Mutating a nanobody against a replication protein O domain

The surface covered by this nanobody consisted mainly of β-strands, rich in aromatic side chains, together with the end of a helix and an adjoining loop. It belonged to a bacteriophage lambda replication protein O N-terminal domain-containing protein from Lachnospiraceae. All structures and outcomes here were computed, with a modelled interface rather than an assay deciding each verdict.

Target sequence: MNGKFTCNSSAVTDEKLSRSAKWLYVVISYLYSQYGFKTGYFYRTNGQMLEDAGISPMTLKTAKKELVDNEYIKVWHHNTNENNKNIRVCFYSILK

Starting nanobody: EVQVVESGGGLVQPGGSLRLSCAASGFPPSDKVLVMGWYRQAPGNQHERVALITRDGFTLYPDSVKGRFTISRDNAKNTGYLQMNSLKSEDTAVYYCATLLLKRGFGMEDYWGQGTQVTVSS

Co-folded model of the target and the binder:
């Protein structure tokens, strides 16, 4: 995939989604194409997702909720402790 | 030497049922199966996720099987199951089980089975 991927174009025109949610959906679609194609999901820490999307933590939280509430994605998580740090790994699956 | 082994495939008539099993083994008790999934591939098609279950019991299904297929898991046995009801000819495929294993040291790795054939035919 030479810098190209596919995503559901209806998200781009969906009036229920903010600009940030539309952008996050594009980023998630890209990550899915890179890491999630075989299994139907991919995973990221919040830090990794912030870096990939280039957005603030609050914007990520809000945009993610918009996508979940509108059934574009499903998100779940696993919390672990690594080197005395609590780490949340979020899993993402595309619904539409 | 992690192994993922499917069983329970076979030939069945339309409207029938099958139950697939997926056994994961070859890892120490400290390793955890975080996600278990069933996938299928028919000739000429890309493979499709059919069902997914997390360690906490959360499940996902595509619309094509929702209401007909049910995934479950027994965490103590590291075994998952796919109950397939109301089978249709379009369900004919090789069904694969895959697991996401959390290893000591916080590494994560997918392991895939060899597949089991399901054929729905008159």
């Amino acid at each position: 995939m030479n810098g190209k991927f596919t995503c559901n174009s209806s998200a781009v025109t969906d009036e229920k989604l903010s600009r940030s949610a539309k952008w996050l959906y594009v980023v998630i679609s890209y990550l899915y194409s890179q890491y999630g194609f075989k299994t139907g999901y991919f995973y990221r820490t919040n830090g990794q997702m912030l870096e990939d999307a280039g957005i603030s933590p609050m914007t990520l939280k809000t945009a993610k909720k918009e996508l979940v509430d509108n059934e574009y994605i499903k998100v779940w998580h696993h919390n672990t402790n690594e080197n005395n740090k609590n780490i949340r790994v979020c899993f993402y699956s595309i619904l539409k | 030497e992690v192994q993922v082994v499917e069983s329970g495939g076979g030939l069945v008539q339309p409207g029938g049922s099958l139950r697939l099993s997926c056994a994961a083994s070859g890892f120490p008790p400290s390793d955890k199966v975080l996600v278990m999934g069933w996938y299928r591939q028919a000739p000429g098609n890309q493979h499709e996720r059919v069902a997914l279950i997390t360690r906490d019991g959360f499940t996902l299904y595509p619309d094509s099987v929702k209401g007909r297929f049910t995934i479950s898991r027994d965490n103590a046995k590291n075994t998952g199951y796919l109950q397939m009801n109301s089978l249709k000819s379009e369900d004919t495929a090789v069904y694969y089980c895959a697991t996401l294993l959390l290893k000591r040291g916080f590494g994560m790795e997918d392991y895939w089975g060899q597949g089991t054939q399901v054929t729905v035919s008159s």

Residues are numbered sequentially along each chain, not by an antibody scheme. In the starting model, the binder's three complementarity-determining regions (CDRs) covered the target's Tyr41, Tyr43, Trp76, Phe91 and nearby residues. The binder's framework residues His47, Tyr39 and Arg49 formed hydrogen bonds to the target backbone at Lys38, Thr39 and Gly40, respectively. Each design was made from, and compared with, the best so far, called the incumbent.

In the computational screen, p.Leu52Ile + p.Phe106Gly was predicted to leave binding about unchanged. In CDR2, Leu52 had rested against the target's Tyr41 and Trp76, which isoleucine only grazed. In CDR3, glycine gave up the ring that had covered the target's Thr80, Asn81 and Glu82, and the binder's Arg49 also lost its hydrogen bonds. The contacts did not explain why these losses cost so little. Neither mutation was kept.

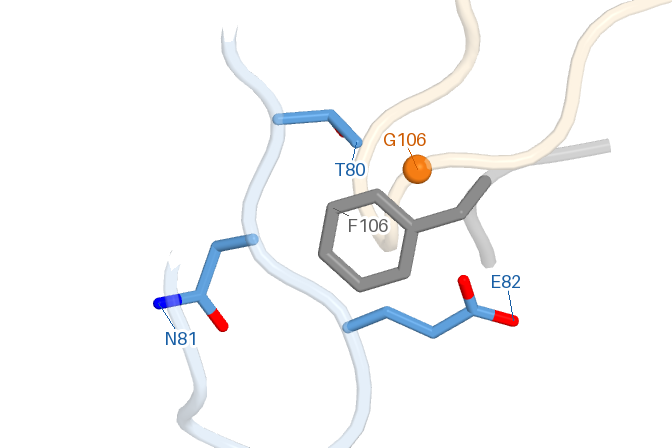
The p.Phe106Gly site is shown by target Thr80, Asn81 and Glu82, with the old residue in gray, the new in orange and the target's in blue. Each close-up shows one of several predicted models, with close polar atoms joined by dashes; the discussion ignores those that don't recur across predictions.

When p.Thr54Phe + p.Met108Asn was introduced, binding was predicted to weaken, and the incumbent stayed. Thr54 in CDR2 had touched the target's Trp76, and Met108 in CDR3 its Tyr43 and Val89. The variant could not be placed reliably. Crowding by the new ring or a polar amide on a hydrophobic patch could each have been responsible.

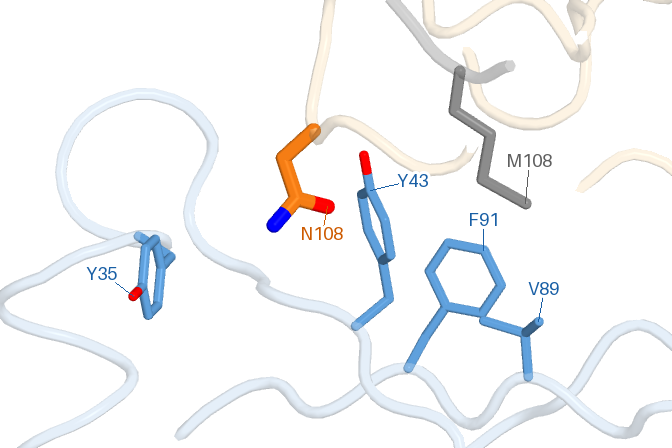
The p.Met108Asn mutation is overlaid on the earlier pose, near target Tyr35, Tyr43, Val89 and Phe91.

With p.Val35Trp engineered into it, the binder was expected to be a looser partner, and the mutation was dropped. Val35 in CDR1 had sat against the target's Tyr41. No dependable pose emerged, but this single change suggested that an indole was too large for the space valine occupied.

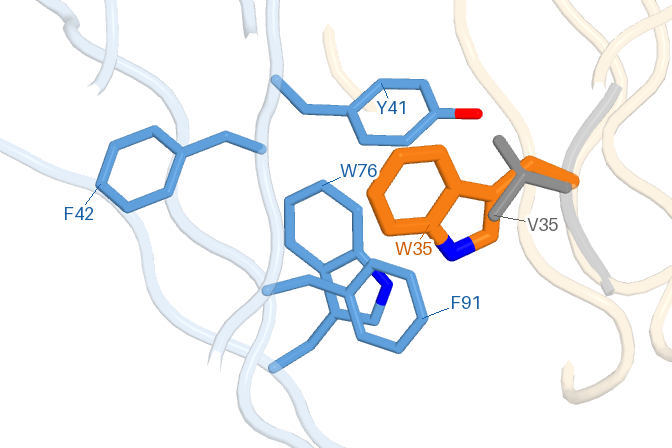
The p.Val35Trp mutation is overlaid on the earlier pose, near target Tyr41, Phe42, Trp76 and Phe91.

The binder was altered by p.Leu60Ile + p.Met108Leu. Its predicted grip stayed much as it was. In CDR2, Leu60 had leaned on the target's Lys74 and Trp76, whereas isoleucine only brushed Trp76 and Ser93. Leu108 held the target's Tyr43 but not Val89. New contacts may have compensated, including those of the binder's Phe106 with target Val89 and, through a backbone hydrogen bond, Glu82. The incumbent was retained.

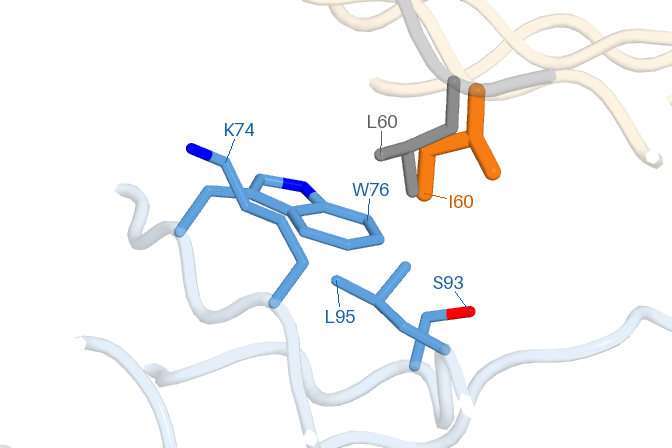
The p.Leu60Ile mutation is shown with target Lys74, Trp76, Ser93 and Leu95.

After p.Phe58Met, the binder showed a large gain in predicted affinity. Methionine at this CDR2 position met the same target residues as phenylalanine, Lys74 and Trp76. Elsewhere, the binder's Arg49 settled against target Gly40, and its Met108 against target Phe91. A flexible thioether chain may have fitted the lysine and indole better than a rigid ring, letting the whole binder seat more closely. This design became the incumbent.

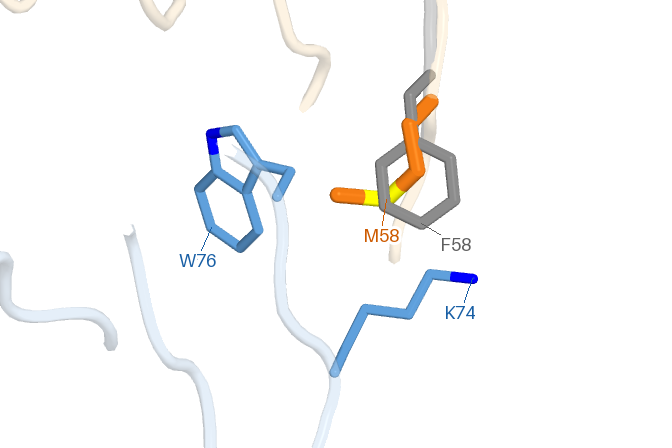
The p.Phe58Met mutation is shown with target Lys74 and Trp76.

In the screen, p.Thr54Gly + p.Phe106Thr was predicted to strengthen binding. Gly54 kept only a glancing contact with the target's Trp76, and Thr106 found no stable partner where phenylalanine had covered target Thr80, Glu82 and Ile87. Some packing was lost elsewhere too, but the binder's Leu34 and Val35 now reached target Phe91 in place of Met108. A small shift favoring CDR1 might account for the gain. Both mutations were carried forward.

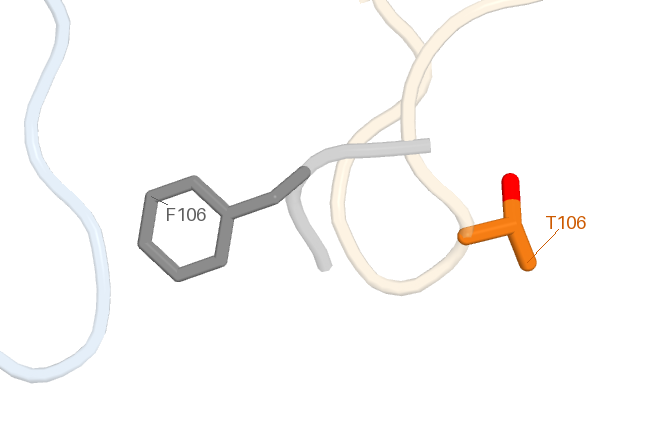
The p.Phe106Thr mutation is shown with the old binder overlaid on the new pose and no target residue near enough to draw.

When p.Leu100Ile + p.Asp110Met was introduced, binding was predicted to weaken greatly, and the pair was discarded. Within CDR3, Leu100 had nestled among the target's Tyr41, Tyr43 and Phe91, while Asp110 had skimmed its Thr39 and Tyr41. A β-branched side chain may have suited that aromatic cluster poorly, but the pose was uncertain and the lost charge could also have mattered.

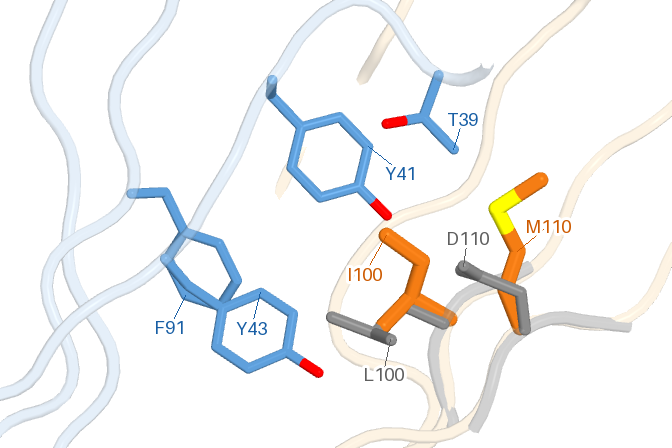
The p.Leu100Ile + p.Asp110Met mutations are overlaid on the earlier pose, near target Thr39, Tyr41, Tyr43 and Phe91.

With p.Val35Phe + p.Gly54Ala built in, the binder was expected to be a far looser partner. Phe35 added the target's Trp76 to valine's partners, Tyr41 and Phe91, and Ala54 also pressed on Trp76. The binder's Leu34, however, lost Phe91. The added bulk may have wedged the surfaces out of their preferred fit, so new contacts were no guarantee of improvement. The incumbent stood.

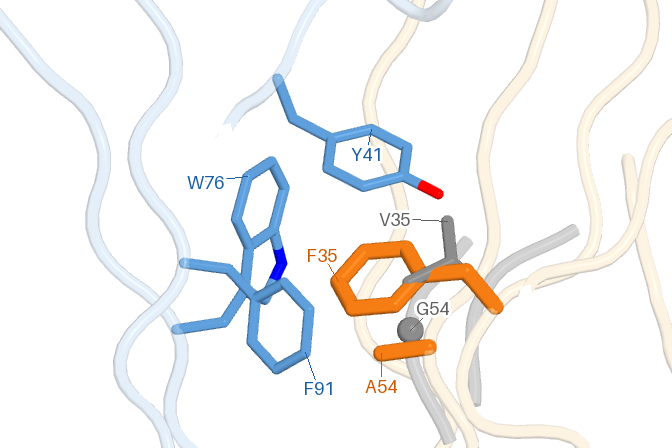
The p.Val35Phe + p.Gly54Ala mutations are shown with target Tyr41, Trp76 and Phe91.

The binder was altered by p.Leu100Ala. Its modelled grip was thereby loosened. Alanine scarcely reached the target's Tyr41 and lost Tyr43 and Phe91, while the binder's Met108 exchanged target Val89 for Phe91. A methyl group probably left unfilled the hydrophobic space between these rings, and leucine was retained.

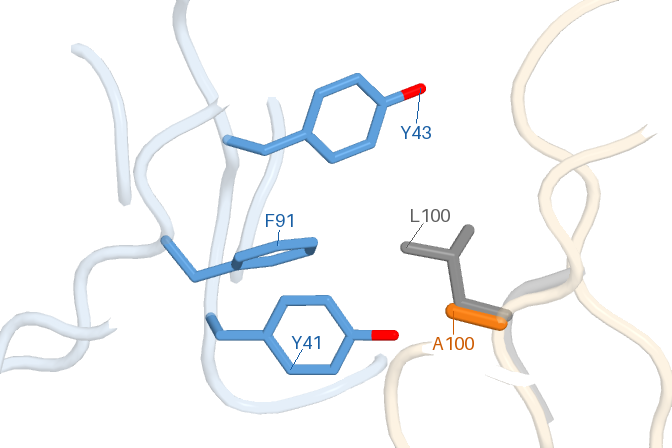
The p.Leu100Ala mutation is shown with target Tyr41, Tyr43 and Phe91.

After p.Val35Ile + p.Met108Leu, the binder showed a loss in predicted affinity, and neither mutation was adopted. Ile35 extended to the target's Trp76, Leu108 lost target Val89, and the binder's Arg49 lost its hydrogen bond to target Ser93. Because Leu108 had been tolerated earlier, suspicion fell on the larger residue at 35, although that earlier design had differed in other ways.

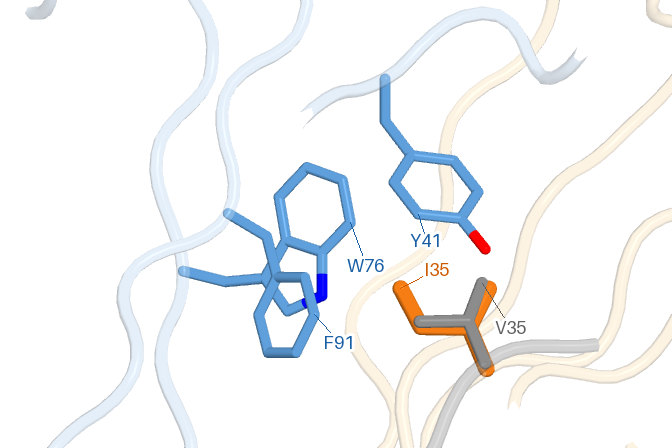
The p.Val35Ile mutation is shown with target Tyr41, Trp76 and Phe91.

In the screen, p.Leu34Phe + p.Val35Tyr was predicted to weaken binding sharply. Leu34 had lain against the target's His78 and Phe91, and Val35 against its Tyr41 and Phe91. The variant had no trustworthy pose, but adjacent rings plausibly overfilled a site suited to smaller aliphatic side chains. The incumbent remained.

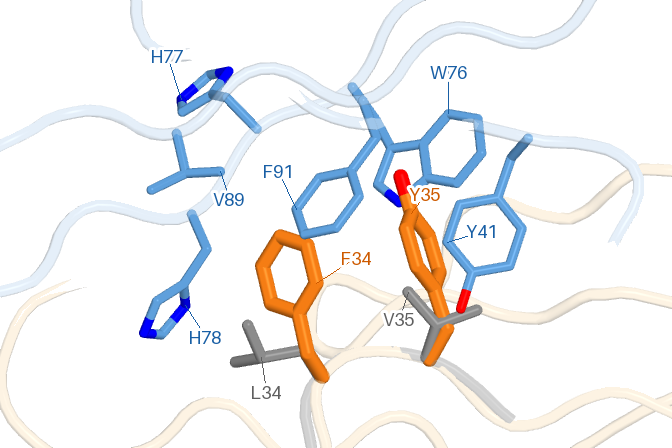
The p.Leu34Phe + p.Val35Tyr mutations are overlaid on the earlier pose, near target residues including Tyr41, Trp76, His78 and Phe91.

When the reversion p.Thr106Phe was introduced, binding was predicted to stay about the same. Unlike the unengaged threonine, phenylalanine contacted the target's Thr45, Thr80, Glu82, Ile87 and Val89, with a backbone hydrogen bond to Glu82. As in the first design, a ring here appeared to matter less than its contacts implied. Thr106 was kept.

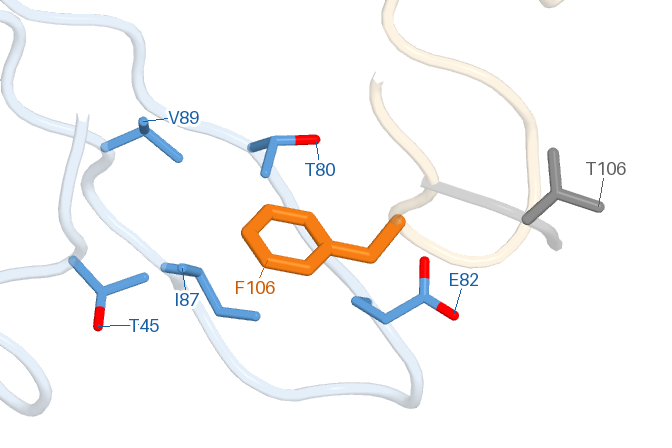
The p.Thr106Phe mutation is shown with the old binder overlaid on the new pose, near target Thr45, Thr80, Glu82, Ile87 and Val89.

With p.Met58Gly + p.Leu100Phe engineered into it, the binder was expected to be a much looser partner, and the design was set aside. Glycine removed the side chain that had met the target's Lys74 and Trp76, while phenylalanine may have crowded leucine's site among target Tyr41, Tyr43 and Phe91. The pose was unreliable, and the two effects could not be separated.

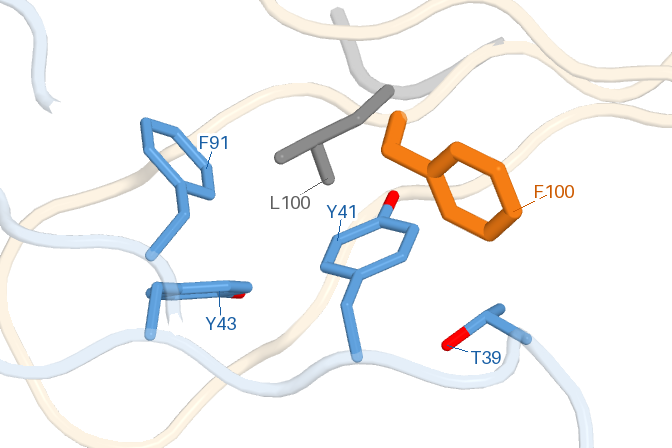
The p.Leu100Phe mutation is overlaid on the earlier pose, near target Thr39, Tyr41, Tyr43 and Phe91.

The binder was altered by p.Arg55Ser + p.Asp56Ile in CDR2. Its predicted grip was loosened, so the incumbent stayed. Ser55, like arginine, only grazed the target's His78, and Ile56 lost aspartate's faint contact with target Trp76 and His77. Such marginal contacts explained little, although the charged pair may have helped to shape the loop.

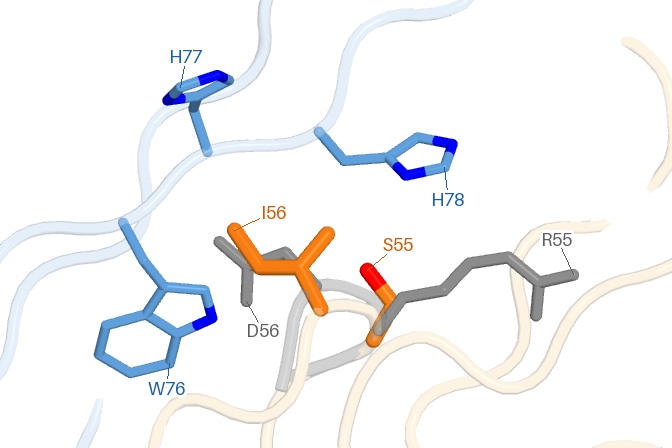
The p.Arg55Ser + p.Asp56Ile mutations are shown with target Trp76, His77 and His78.

After p.Leu102Gln + p.Gly107Arg in CDR3, the binder showed a gain in predicted affinity. Leu102 had hardly reached the target's His78 and Thr80, whereas glutamine hydrogen-bonded to them and lay against His78. Nearby, the binder's Gly105 gained a backbone hydrogen bond to target Thr80, and its Thr106 gained hydrogen bonds to target Glu82. An amide, which can both donate and accept, probably suited this polar stretch. Arg107 made no lasting contact but could have influenced the loop's shape. This design became the incumbent.

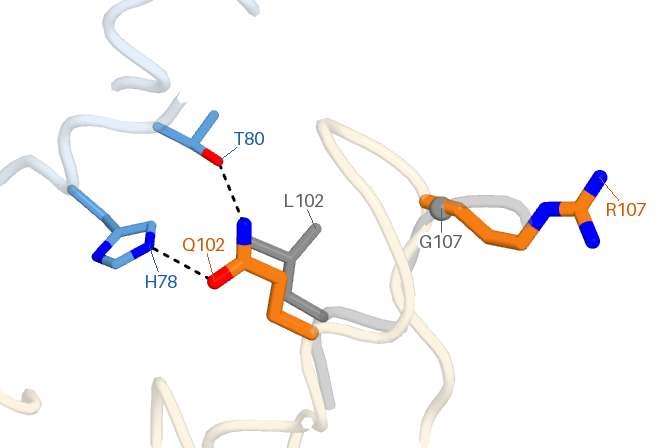
The p.Leu102Gln + p.Gly107Arg mutations are shown with target His78 and Thr80.

In the screen, p.Leu60Gly + p.Gln102Ser was predicted to weaken binding severely, and the pair was rejected. Glycine could not replace Leu60 against the target's Lys74, and serine was probably too short to bridge target His78 and Thr80 as glutamine had. No reliable pose was obtained, and either loss might have dominated.

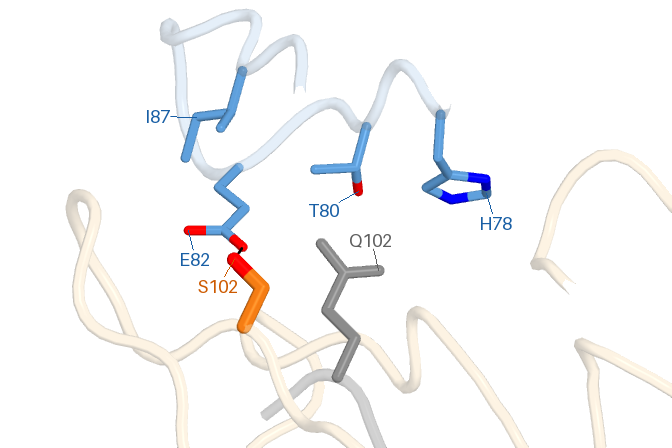
The p.Gln102Ser mutation is overlaid on the earlier pose, near target His78, Thr80, Glu82 and Ile87.

The best design overall carried p.Thr54Gly + p.Phe58Met + p.Leu102Gln + p.Phe106Thr + p.Gly107Arg. Its interface was modelled with confidence, and it was predicted to bind far better than the starting nanobody.

Final sequence: EVQVVESGGGLVQPGGSLRLSCAASGFPPSDKVLVMGWYRQAPGNQHERVALIGRDGMTLYPDSVKGRFTISRDNAKNTGYLQMNSLKSEDTAVYYCATLLQKRGTRMEDYWGQGTQVTVSS

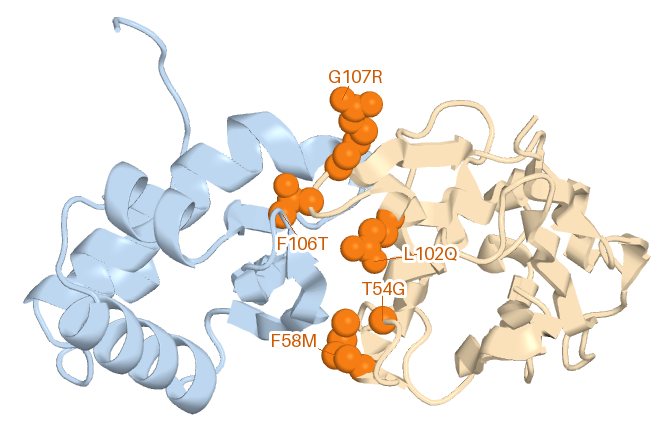
The whole final complex is shown with the target in pale blue, the binder in pale orange and the side chains that differ from the start as orange spheres.

The predictions favored a binder that met this target's aromatic residues with aliphatic side chains of moderate size: Leu100 among the target's Tyr41, Tyr43 and Phe91, Val35 and Leu34 beside its Phe91, and a hydrophobic residue such as Met108 on its Tyr43. Over the target's Lys74 and Trp76, they favored flexible Met58, the only gain traced to a single mutation, with Leu60 alongside. At the polar stretch around target His78 and Thr80, they favored the hydrogen-bonding Gln102, introduced together with Arg107. The binder's framework residues Tyr39, His47 and Arg49 bonded to the target backbone but were never varied, while position 106 accepted quite different side chains.

The clearest changes to avoid in the binder were enlarging Val35 and shortening Leu100. Paired mutations also cautioned, less directly, against reshaping Leu100, adding bulk at 34 or 54, cutting 58 or 60 back to glycine, shortening Gln102, making 108 polar, and replacing Arg55 and Asp56.